Reading the interface of a minibinder, one mutant at a time

The target is a GTP cyclohydrolase 1 type 2 homolog from Mycobacterium, or possibly one domain of it. Its site combines the exposed edge of a beta strand with a largely hydrophobic surface that reaches across to a helix.

Target sequence: MSVRLADVIEVLDQAYPPRLAESWDSVGLVCGDPADVVDSVTVAVDATAAVVDEVPEGGLLLAHHPLLLRGVDTVAASTPKGALVHRLIRSGRSLFTAHTNADSASPGSPTRWRRRWV

Starting binder, 91 residues: DDDESVEVYIGRPPPDDGRRAPPIPIRMIGSPHDDEDEREIILEMAVLVLRPLSRLAGLDPAERDAAAERFRRKAREINARRFLRYLEAQQ

Structure prediction before any mutation:
């Protein structure tokens, strides 16, 4: 019984098509190799250090909010976001984001980002 | 106590001898700062992923629906406990 990260991504992309994301948004696979096996799935609103530490090694973290929304100039482990990226990669953990595309696809959910920008 | 998390395992319990492959956990981790809409969207994401993992574990459609309902029920219980603690704090 093996689930590849690519299999989970396919399900997520079908349910939350990336084309539904706002133009300023950053969704999809943040880090991880689609060929890798996924041993567990953890879902959370934010990919904080505390949440990452609770993800088992080799697990997928599915987050609602993007970690690297505006991008970064560096992923050096001396920076807060770089330390998180290094921790994820070194432990075989992966991170996927479903953000405004998930809000747009969800039938009962108001579009929270839209209300704040209107 | 881990009031802030929901966990469901994919697979049937083994016979009493305990010999089986480990189940694949699907977890939802909440935060006190998550609002109601955020809690609902991450619940929906968890249930979405549960279906393909359940199919790979060989659950038939009725078993898959039952697993999803257990996940939803557990999440509702956690949210209800958070609401009761909020009301008590207003006293």
């Amino acid at each position: 019984m093996s689930v590849r990260l690519a299999d989970v991504i396919e399900v997520l992309d079908q349910a939350y098509p990336p084309r539904l994301a706002e133009s300023w948004d950053s969704v999809g696979l943040v880090c991880g190799d689609p060929a890798d096996v996924v041993d567990s799935v953890t879902v959370a609103v934010d990919a904080t250090a505390a949440v990452v530490d609770e993800v088992p090694e080799g697990g997928l973290l599915l987050a609602h909010h993007p970690l690297l929304l505006r991008g970064v100039d560096t992923v050096a482990a001396s920076t807060p976001k770089g330390a998180l990226v290094h921790r994820l990669i070194r432990s075989g953990r992966s991170l996927f984001t479903a953000h405004t595309n998930a809000d747009s696809a969800s039938p009962g959910s108001p579009t929270r980002w839209r209300r704040r920008w209107v | 106590d881990d009031d802030e998390s929901v966990e469901v395992y994919i697979g049937r319990p083994p016979p009493d001898d305990g010999r089986r492959a480990p189940p694949i956990p699907i977890r939802m981790i909440g935060s006190p700062h998550d609002d109601e809409d955020e809690r609902e969207i991450i619940l929906e994401m968890a249930v979405l992923v549960l279906r393909p993992l359940s199919r790979l574990a060989g659950l038939d459609p009725a078993e898959r629906d039952a697993a999803a309902e257990r996940f939803r029920r557990k999440a509702r219980e956690i949210n209800a406990r958070r609401f009761l603690r909020y009301l008590e704090a207003q006293q």

The binder's second strand lies along that edge, with Pro25, Arg27 and Ile29 making backbone hydrogen bonds to the target's Val41 and Val43. Its first helix covers the hydrophobic surface with Ile42, Met45, Ala46, Leu48 and Val49. All structures and outcomes here are computed rather than measured, so every effect on binding is a prediction. Each mutant is compared with the parent, the best design so far, and its mutations are kept only if it improves on that design.

What would you expect from D3N and G30V, given that neither Asp3, in a binder loop, nor Gly30, in its second strand, has a steady partner on the target? Expect stronger binding, probably, and this mutant becomes the parent. Asn3 now rests against the target's Glu54 and hydrogen bonds to it, while Val30 finds no partner. A neutral amide plausibly suits that acidic neighbor better than a carboxylate does, although the two mutations are not tested apart.

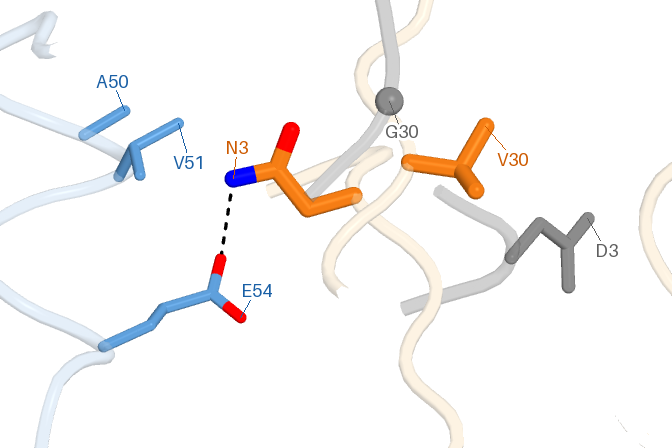
D3N and G30V near target Ala50, Val51 and Glu54, with the old binder laid onto the new pose, old side chains gray, new ones orange and target residues blue. The close-ups each come from a single predicted structure, whose polar contacts are dashed; the discussion ignores those that don't recur across predictions.

The binder's Ile29 touches target Thr42, Val51 and Glu54, while on its first helix Glu44 grazes target Ser106 and Leu56 meets target Val3, Asp7 and Val8. What's the likely effect of I29V, E44G and L56H? Likely no real change. Val29 loses target Val51 but keeps its backbone pairing, Gly44 skims target Tyr16, and His56 retains only target Val3. The intact strand pairing may explain the tolerance.

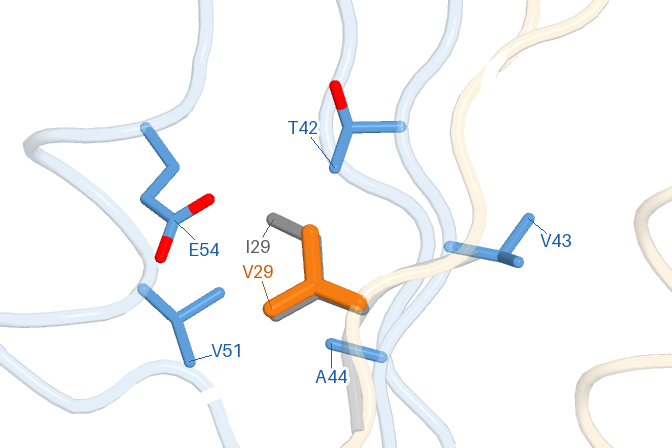
I29V beside target Thr42, Val43, Val51 and Glu54.

The binder's Arg27 hydrogen bonds to target Thr42 and the backbone of target Glu54, and its helical Glu38 leans on target Val45. How does binding shift, if at all, with R27H and E38I? It is predicted to shift downward. His27 preserves the strand pairing but loses those additional bonds, probably because it lacks arginine's reach. Ile38 adds a contact with target His64, which does not rescue the mutant.

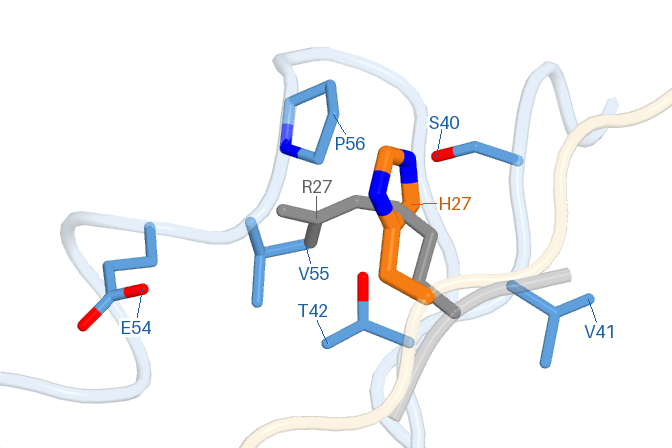
R27H beside target Thr42, Glu54 and Pro56.

On the binder's first helix, Glu40 has no steady partner, Ile41 meets target His64, and Val49 sits against target Val11, Leu12 and Tyr16. Is the E40D, I41T and V49L mutant a better binder than the parent? No, they are predicted to be on par. Asp40 stays free, Thr41 still meets target His64, and Leu49 keeps target Leu12 and Tyr16, so much the same surface remains covered.

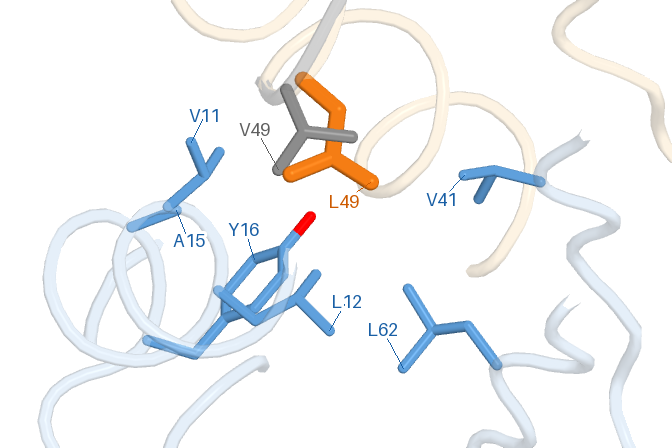
V49L among target Val11, Leu12, Tyr16 and Val41.

What would you expect from E36W and E44D, on the same helix, where Glu36 makes no lasting contact and Glu44 only brushes target Ser106? Expect roughly unchanged binding. Trp36 finds nothing on the target to lie against, and Asp44 just reaches target Tyr16. Both positions seem peripheral.

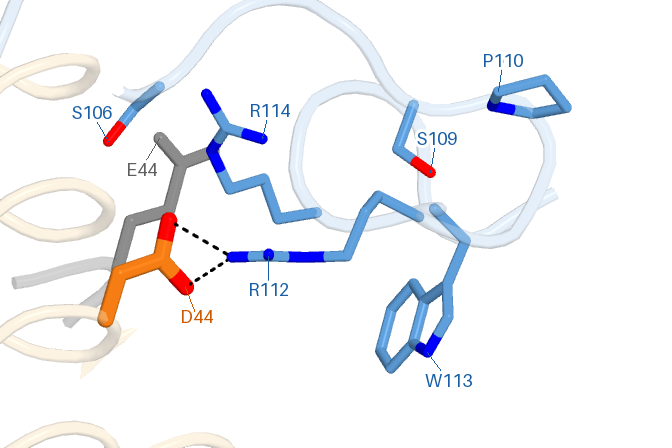
E44D with target Ser106, Ser109, Arg112 and Trp113.

The binder's Leu43 lies outside the interface, whereas its Leu48 rests on target Ala15 and Tyr16. What's the likely effect of L43F and L48V? Binding likely stays about the same. Phe43 remains unengaged, and the shorter Val48 gives up target Ala15. Gains elsewhere, including a hydrogen bond from binder Glu44 to target Ser106, may offset the lost packing.

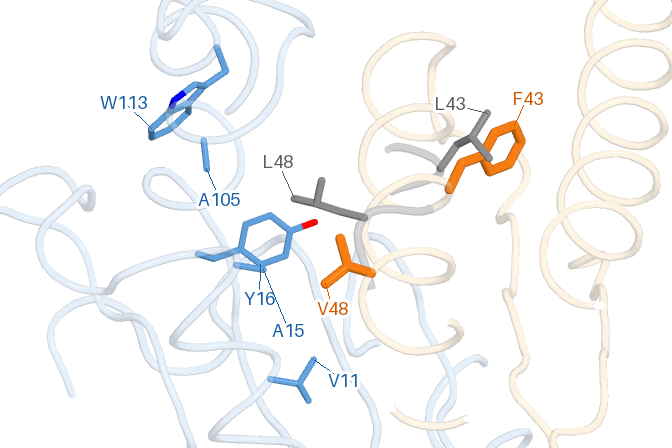
L48V and L43F with target Val11, Ala15 and Tyr16.

The parent still has Leu48 on target Ala15 and Tyr16, with Pro52 on target Val11 and Arg73, in the binder's second helix, out of contact. How does binding shift with L48Y, P52D and R73A? Predicted binding shifts upward, and all three mutations are carried forward. The binder settles into a new pose, with Tyr48 against target Val11, Ala15 and Pro107, and Asp52 against target Val11. Binder Ile26 and Val49 also close onto target Val41. The broad aromatic ring may cover this surface better, and removing a proline may relax the helix, but their shares cannot be separated.

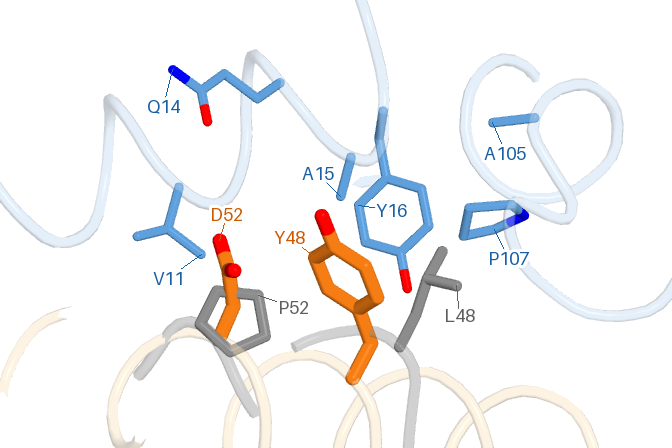
L48Y and P52D with target Val11, Ala15, Tyr16 and Pro107.

The binder's Asn3 hydrogen bonds to target Glu54, and its Ile42 covers target Val43, Ala44 and Val45. Do N3Y and I42E make a better binder? No, a far poorer one is predicted. Tyr3 touches target Ala50 and Glu54 without the hydrogen bond, and Glu42 holds only target Val45. Pressing a carboxylate onto nonpolar groups strips away its water with little in return, which probably contributes to the loss.

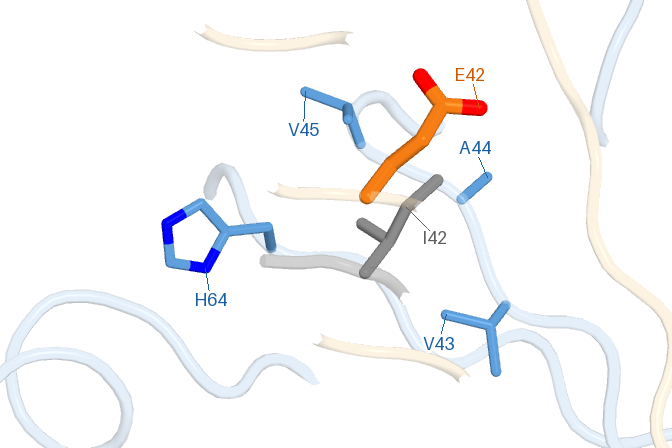
I42E beside target Val43, Ala44, Val45 and His64.

The binder's terminal Asp1 is free, its Ala46 sits on target Val43, and its Val49 sits on target Val41. What would you expect from D1S, A46P and V49L? Expect much weaker binding. The mutant cannot be placed reliably on the target, so there are no new contacts to read. Pro46 is a reasonable suspect, since proline lacks the backbone NH that the middle of a helix needs.

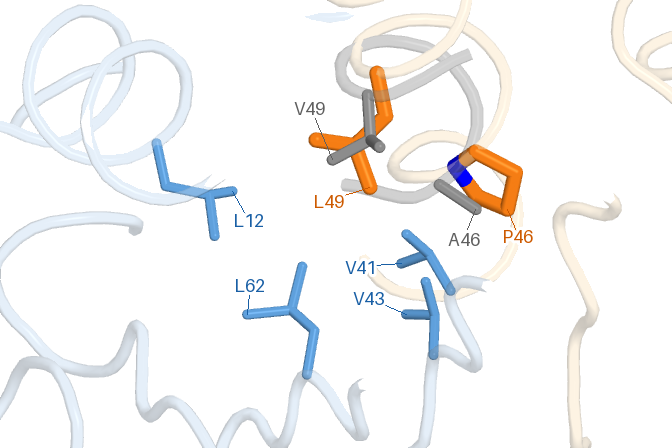
V49L and A46P with target Leu12, Val41, Val43 and Leu62.

What's the likely effect of D37G and L56H, toward opposite ends of the binder's first helix, where Asp37 has no steady partner and Leu56 now only grazes target Val11? Likely little change in binding. Gly37 makes no contact, His56 brushes target Met1, and binder Glu38 gains a hydrogen bond to target His65. Neither mutated position appears to bear much load.

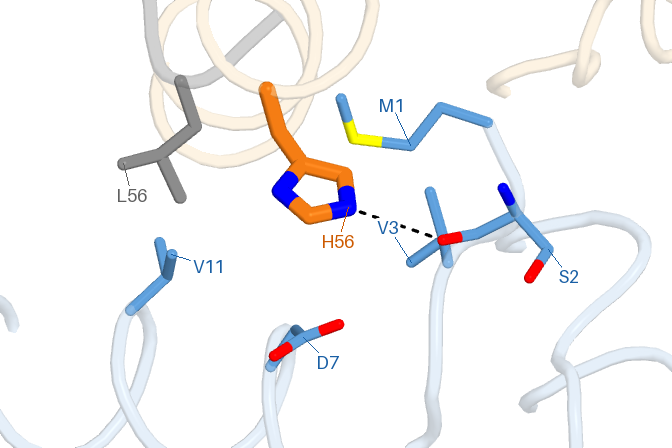
L56H near target Met1, Val3, Asp7 and Val11.

In the parent, Asn3 bonds to target Glu54, Ile29 touches target Thr42, Val51 and Glu54, and the helical Leu53 meets target Val8. Which way does binding move, if at all, with N3Q, I29V and L53D? It moves downward in the prediction. In an altered pose, Gln3 trades the hydrogen bond for contact with target Ala50, Val29 exchanges target Thr42 for Ala44, and Asp53 lies against target Val11. The lost bond and the new charge on a hydrophobic surface could both matter.

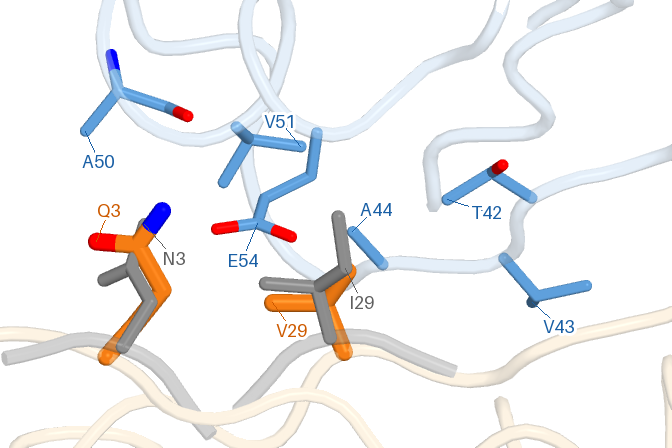
I29V and N3Q with target Thr42, Ala44, Ala50, Val51 and Glu54.

The binder's Pro25 rests on target Ser40 and pairs with target Val41, its Met28 skims target Val43, and its loop residue Asp34 touches target Val45 near the like-charged target Asp46. Is the P25N, M28S and D34S mutant better than the parent? No, it is predicted to be far poorer, and no dependable bound arrangement emerges. Small polar residues may destabilize the pairing strand, but there are no contacts to confirm this.

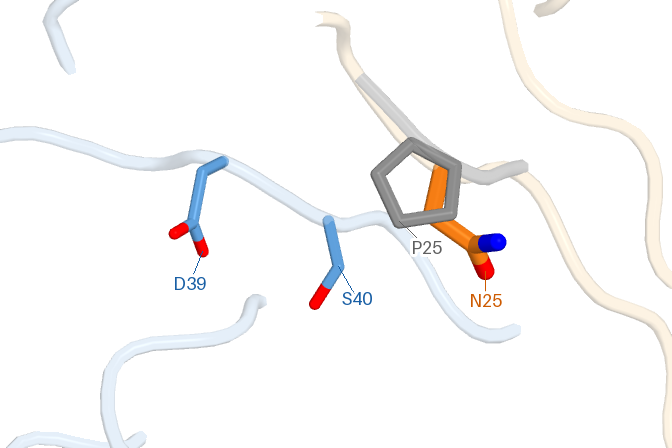
P25N near target Asp39 and Ser40.

The binder's Glu40 is free, its Ile42 spans target Val43, Ala44 and Val45, and its Ala46 also meets target Val43. What would you expect from E40K, I42L and A46L? Expect weaker binding, most likely. Lys40 stays free and both leucines keep the old partners, although binder Arg27 loses its hydrogen bond to target Thr42. Differently shaped side chains may fit less snugly here, even when they are hydrophobic.

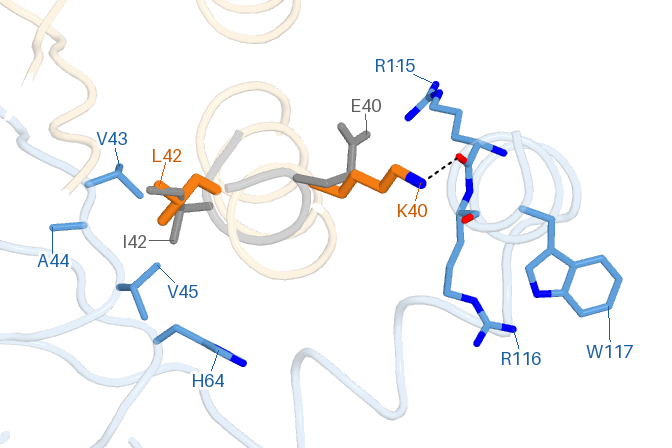
I42L and E40K with target Val43, Ala44, Val45 and His64.

The binder's Arg27 bonds to target Thr42 and Glu54 and lies on target Pro56, its Asp34 touches target Val45, and its Ile41 meets target His64. What's the likely effect of R27L, D34S and I41M? Likely a loss in binding. Leu27 keeps the strand pairing and still touches target Thr42, but its side chain cannot hydrogen bond. Ser34 lets go of the target, while Met41 extends to target Ala102 and Asp103. Together with the histidine mutant, this suggests that the arginine's polar contacts are valuable.

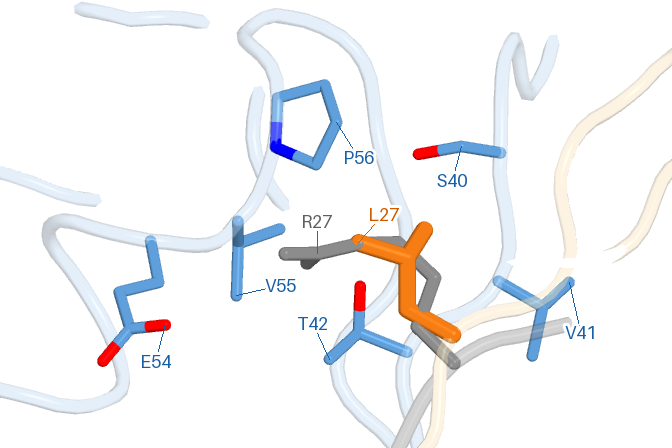
R27L beside target Val41, Thr42, Glu54 and Pro56.

The binder's Ile26 leans on target Val41, its Ile42 covers target Val43 through Val45, and its Glu44 brushes target Tyr16. How does binding shift with I26V, I42L and E44D? The computed shift is downward. Val26 nearly loses touch with target Val41, while Leu42 and Asp44 keep the same partners. Looser strand packing may contribute, and a second setback involving I42L hints that isoleucine's branching suits this spot.

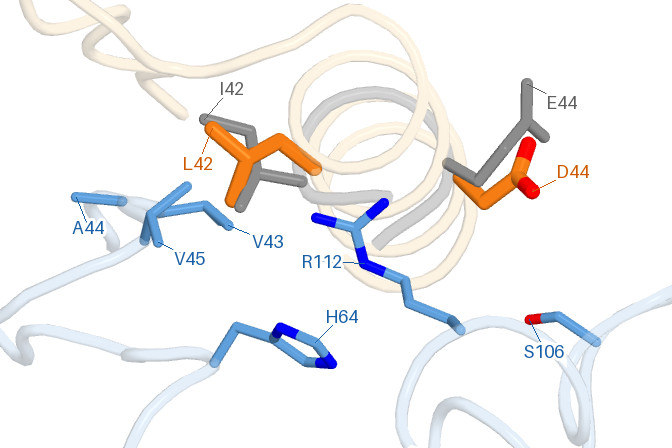
I42L and E44D with target Val43, Ala44, Val45 and Ser106.

Do N3F, M28Y and V49L improve on a parent whose Asn3 bonds to target Glu54, whose Met28 grazes target Val43, and whose Val49 rests on target Val41? No, the mutant is modeled as a poorer binder. Phe3 merely brushes target Ala50, Tyr28 adds nothing, and Leu49 moves to target Leu12. Binder Ile29 also loses target Val51. The missing hydrogen bond at position 3 is again a plausible contributor.

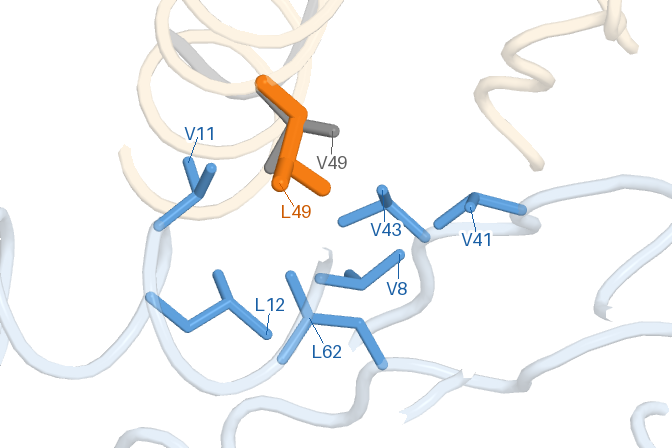
V49L among target Val8, Leu12, Val41 and Leu62.

The binder's Asp17 in a loop, Ala57 in its first helix and Leu84 in its second all lack steady contact with the target. What would you expect from D17T, A57L and L84A? Expect binding to strengthen, making this mutant the parent. Leu57 reaches target Val3, while Thr17 and Ala84 remain off the interface. Extended hydrophobic coverage is the simplest explanation, though indirect effects of the other two mutations cannot be excluded.

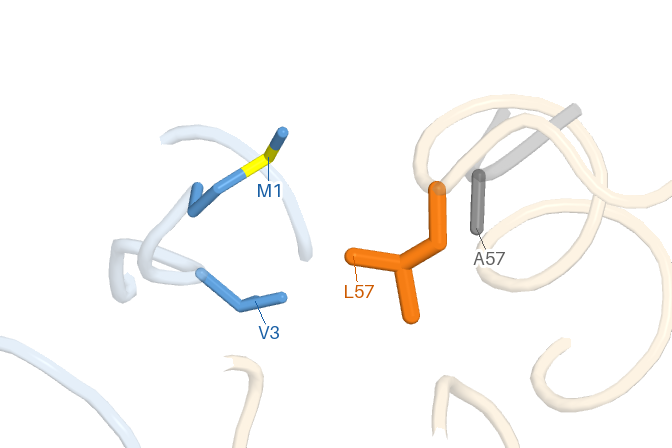
A57L beside target Met1 and Val3.

In this parent, Ile29 touches target Thr42, Val51 and Glu54, Ile41 meets target His64, and Val49 lies on target Leu12 and Val41. What's the likely effect of I29V, I41T and V49L? Likely a large loss in binding. Val29 loses target Val51, while Thr41 and Leu49 keep their partners. Binder Tyr48 also leaves target Val11, and binder Leu53 leaves target Val8. These changes do not fully explain so large a drop. Each mutation appeared earlier in a neutral mutant, so tolerance seems to depend on the surrounding sequence.

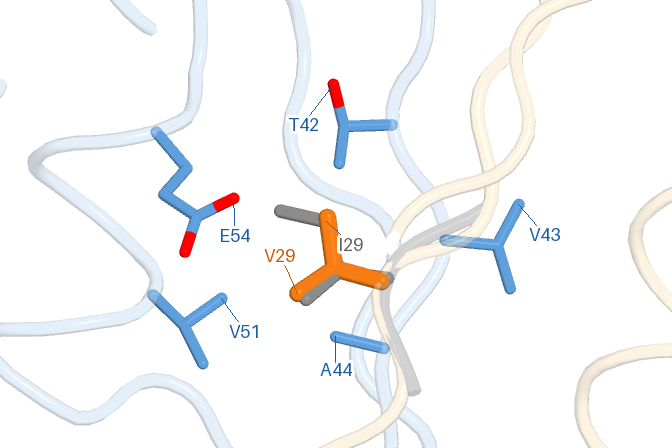
I29V with target Thr42, Val43, Ala44, Val51 and Glu54.

The best design overall carries D3N, D17T, G30V, L48Y, P52D, A57L, R73A and L84A. It is predicted to bind far better than the starting binder, and its interface is modeled with confidence.

Final sequence: DDNESVEVYIGRPPPDTGRRAPPIPIRMIVSPHDDEDEREIILEMAVYVLRDLSRLLGLDPAERDAAAERFRAKAREINARRFARYLEAQQ

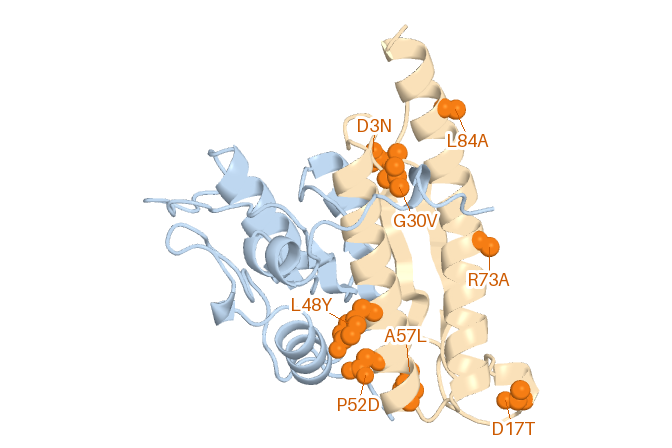
The whole final complex, with the target pale blue, the binder pale orange and the side chains that differ from the start shown as orange spheres.

The predictions favor a binder that pairs a strand with the target's Val41 and Val43, using Pro25, Arg27 and Ile29, with Ile26 packed alongside. Around the target's Thr42 and Glu54 they favor hydrogen bond donors of suitable length, a long arginine at binder position 27 and a short asparagine at position 3.

On the binder's helix they favor closely fitted hydrophobic side chains. Ile42 and a small Ala46 lie over the target's strand, and Val49 meets target Leu12 and Val41. Met45, never varied, nestles among target Tyr16, Val43, Leu62, His64 and Ala98. An aromatic Tyr48 covers target Val11 and Ala15, while Leu53 and Leu57 reach target Val8 and Val3.

Peripheral binder positions such as 36, 37, 43 and 56 appear forgiving. The predictions disfavor mutants with a negative charge at 42 or 53, a proline at 46, or small polar residues at 25 and 28, and they counsel caution even with leucine at 42, 46 or 49 and valine at 29. Because the mutations come in groups, each preference is an inference, but together they point toward keeping the strand paired, its neighboring hydrogen bonds intact and the center of the helix face nonpolar.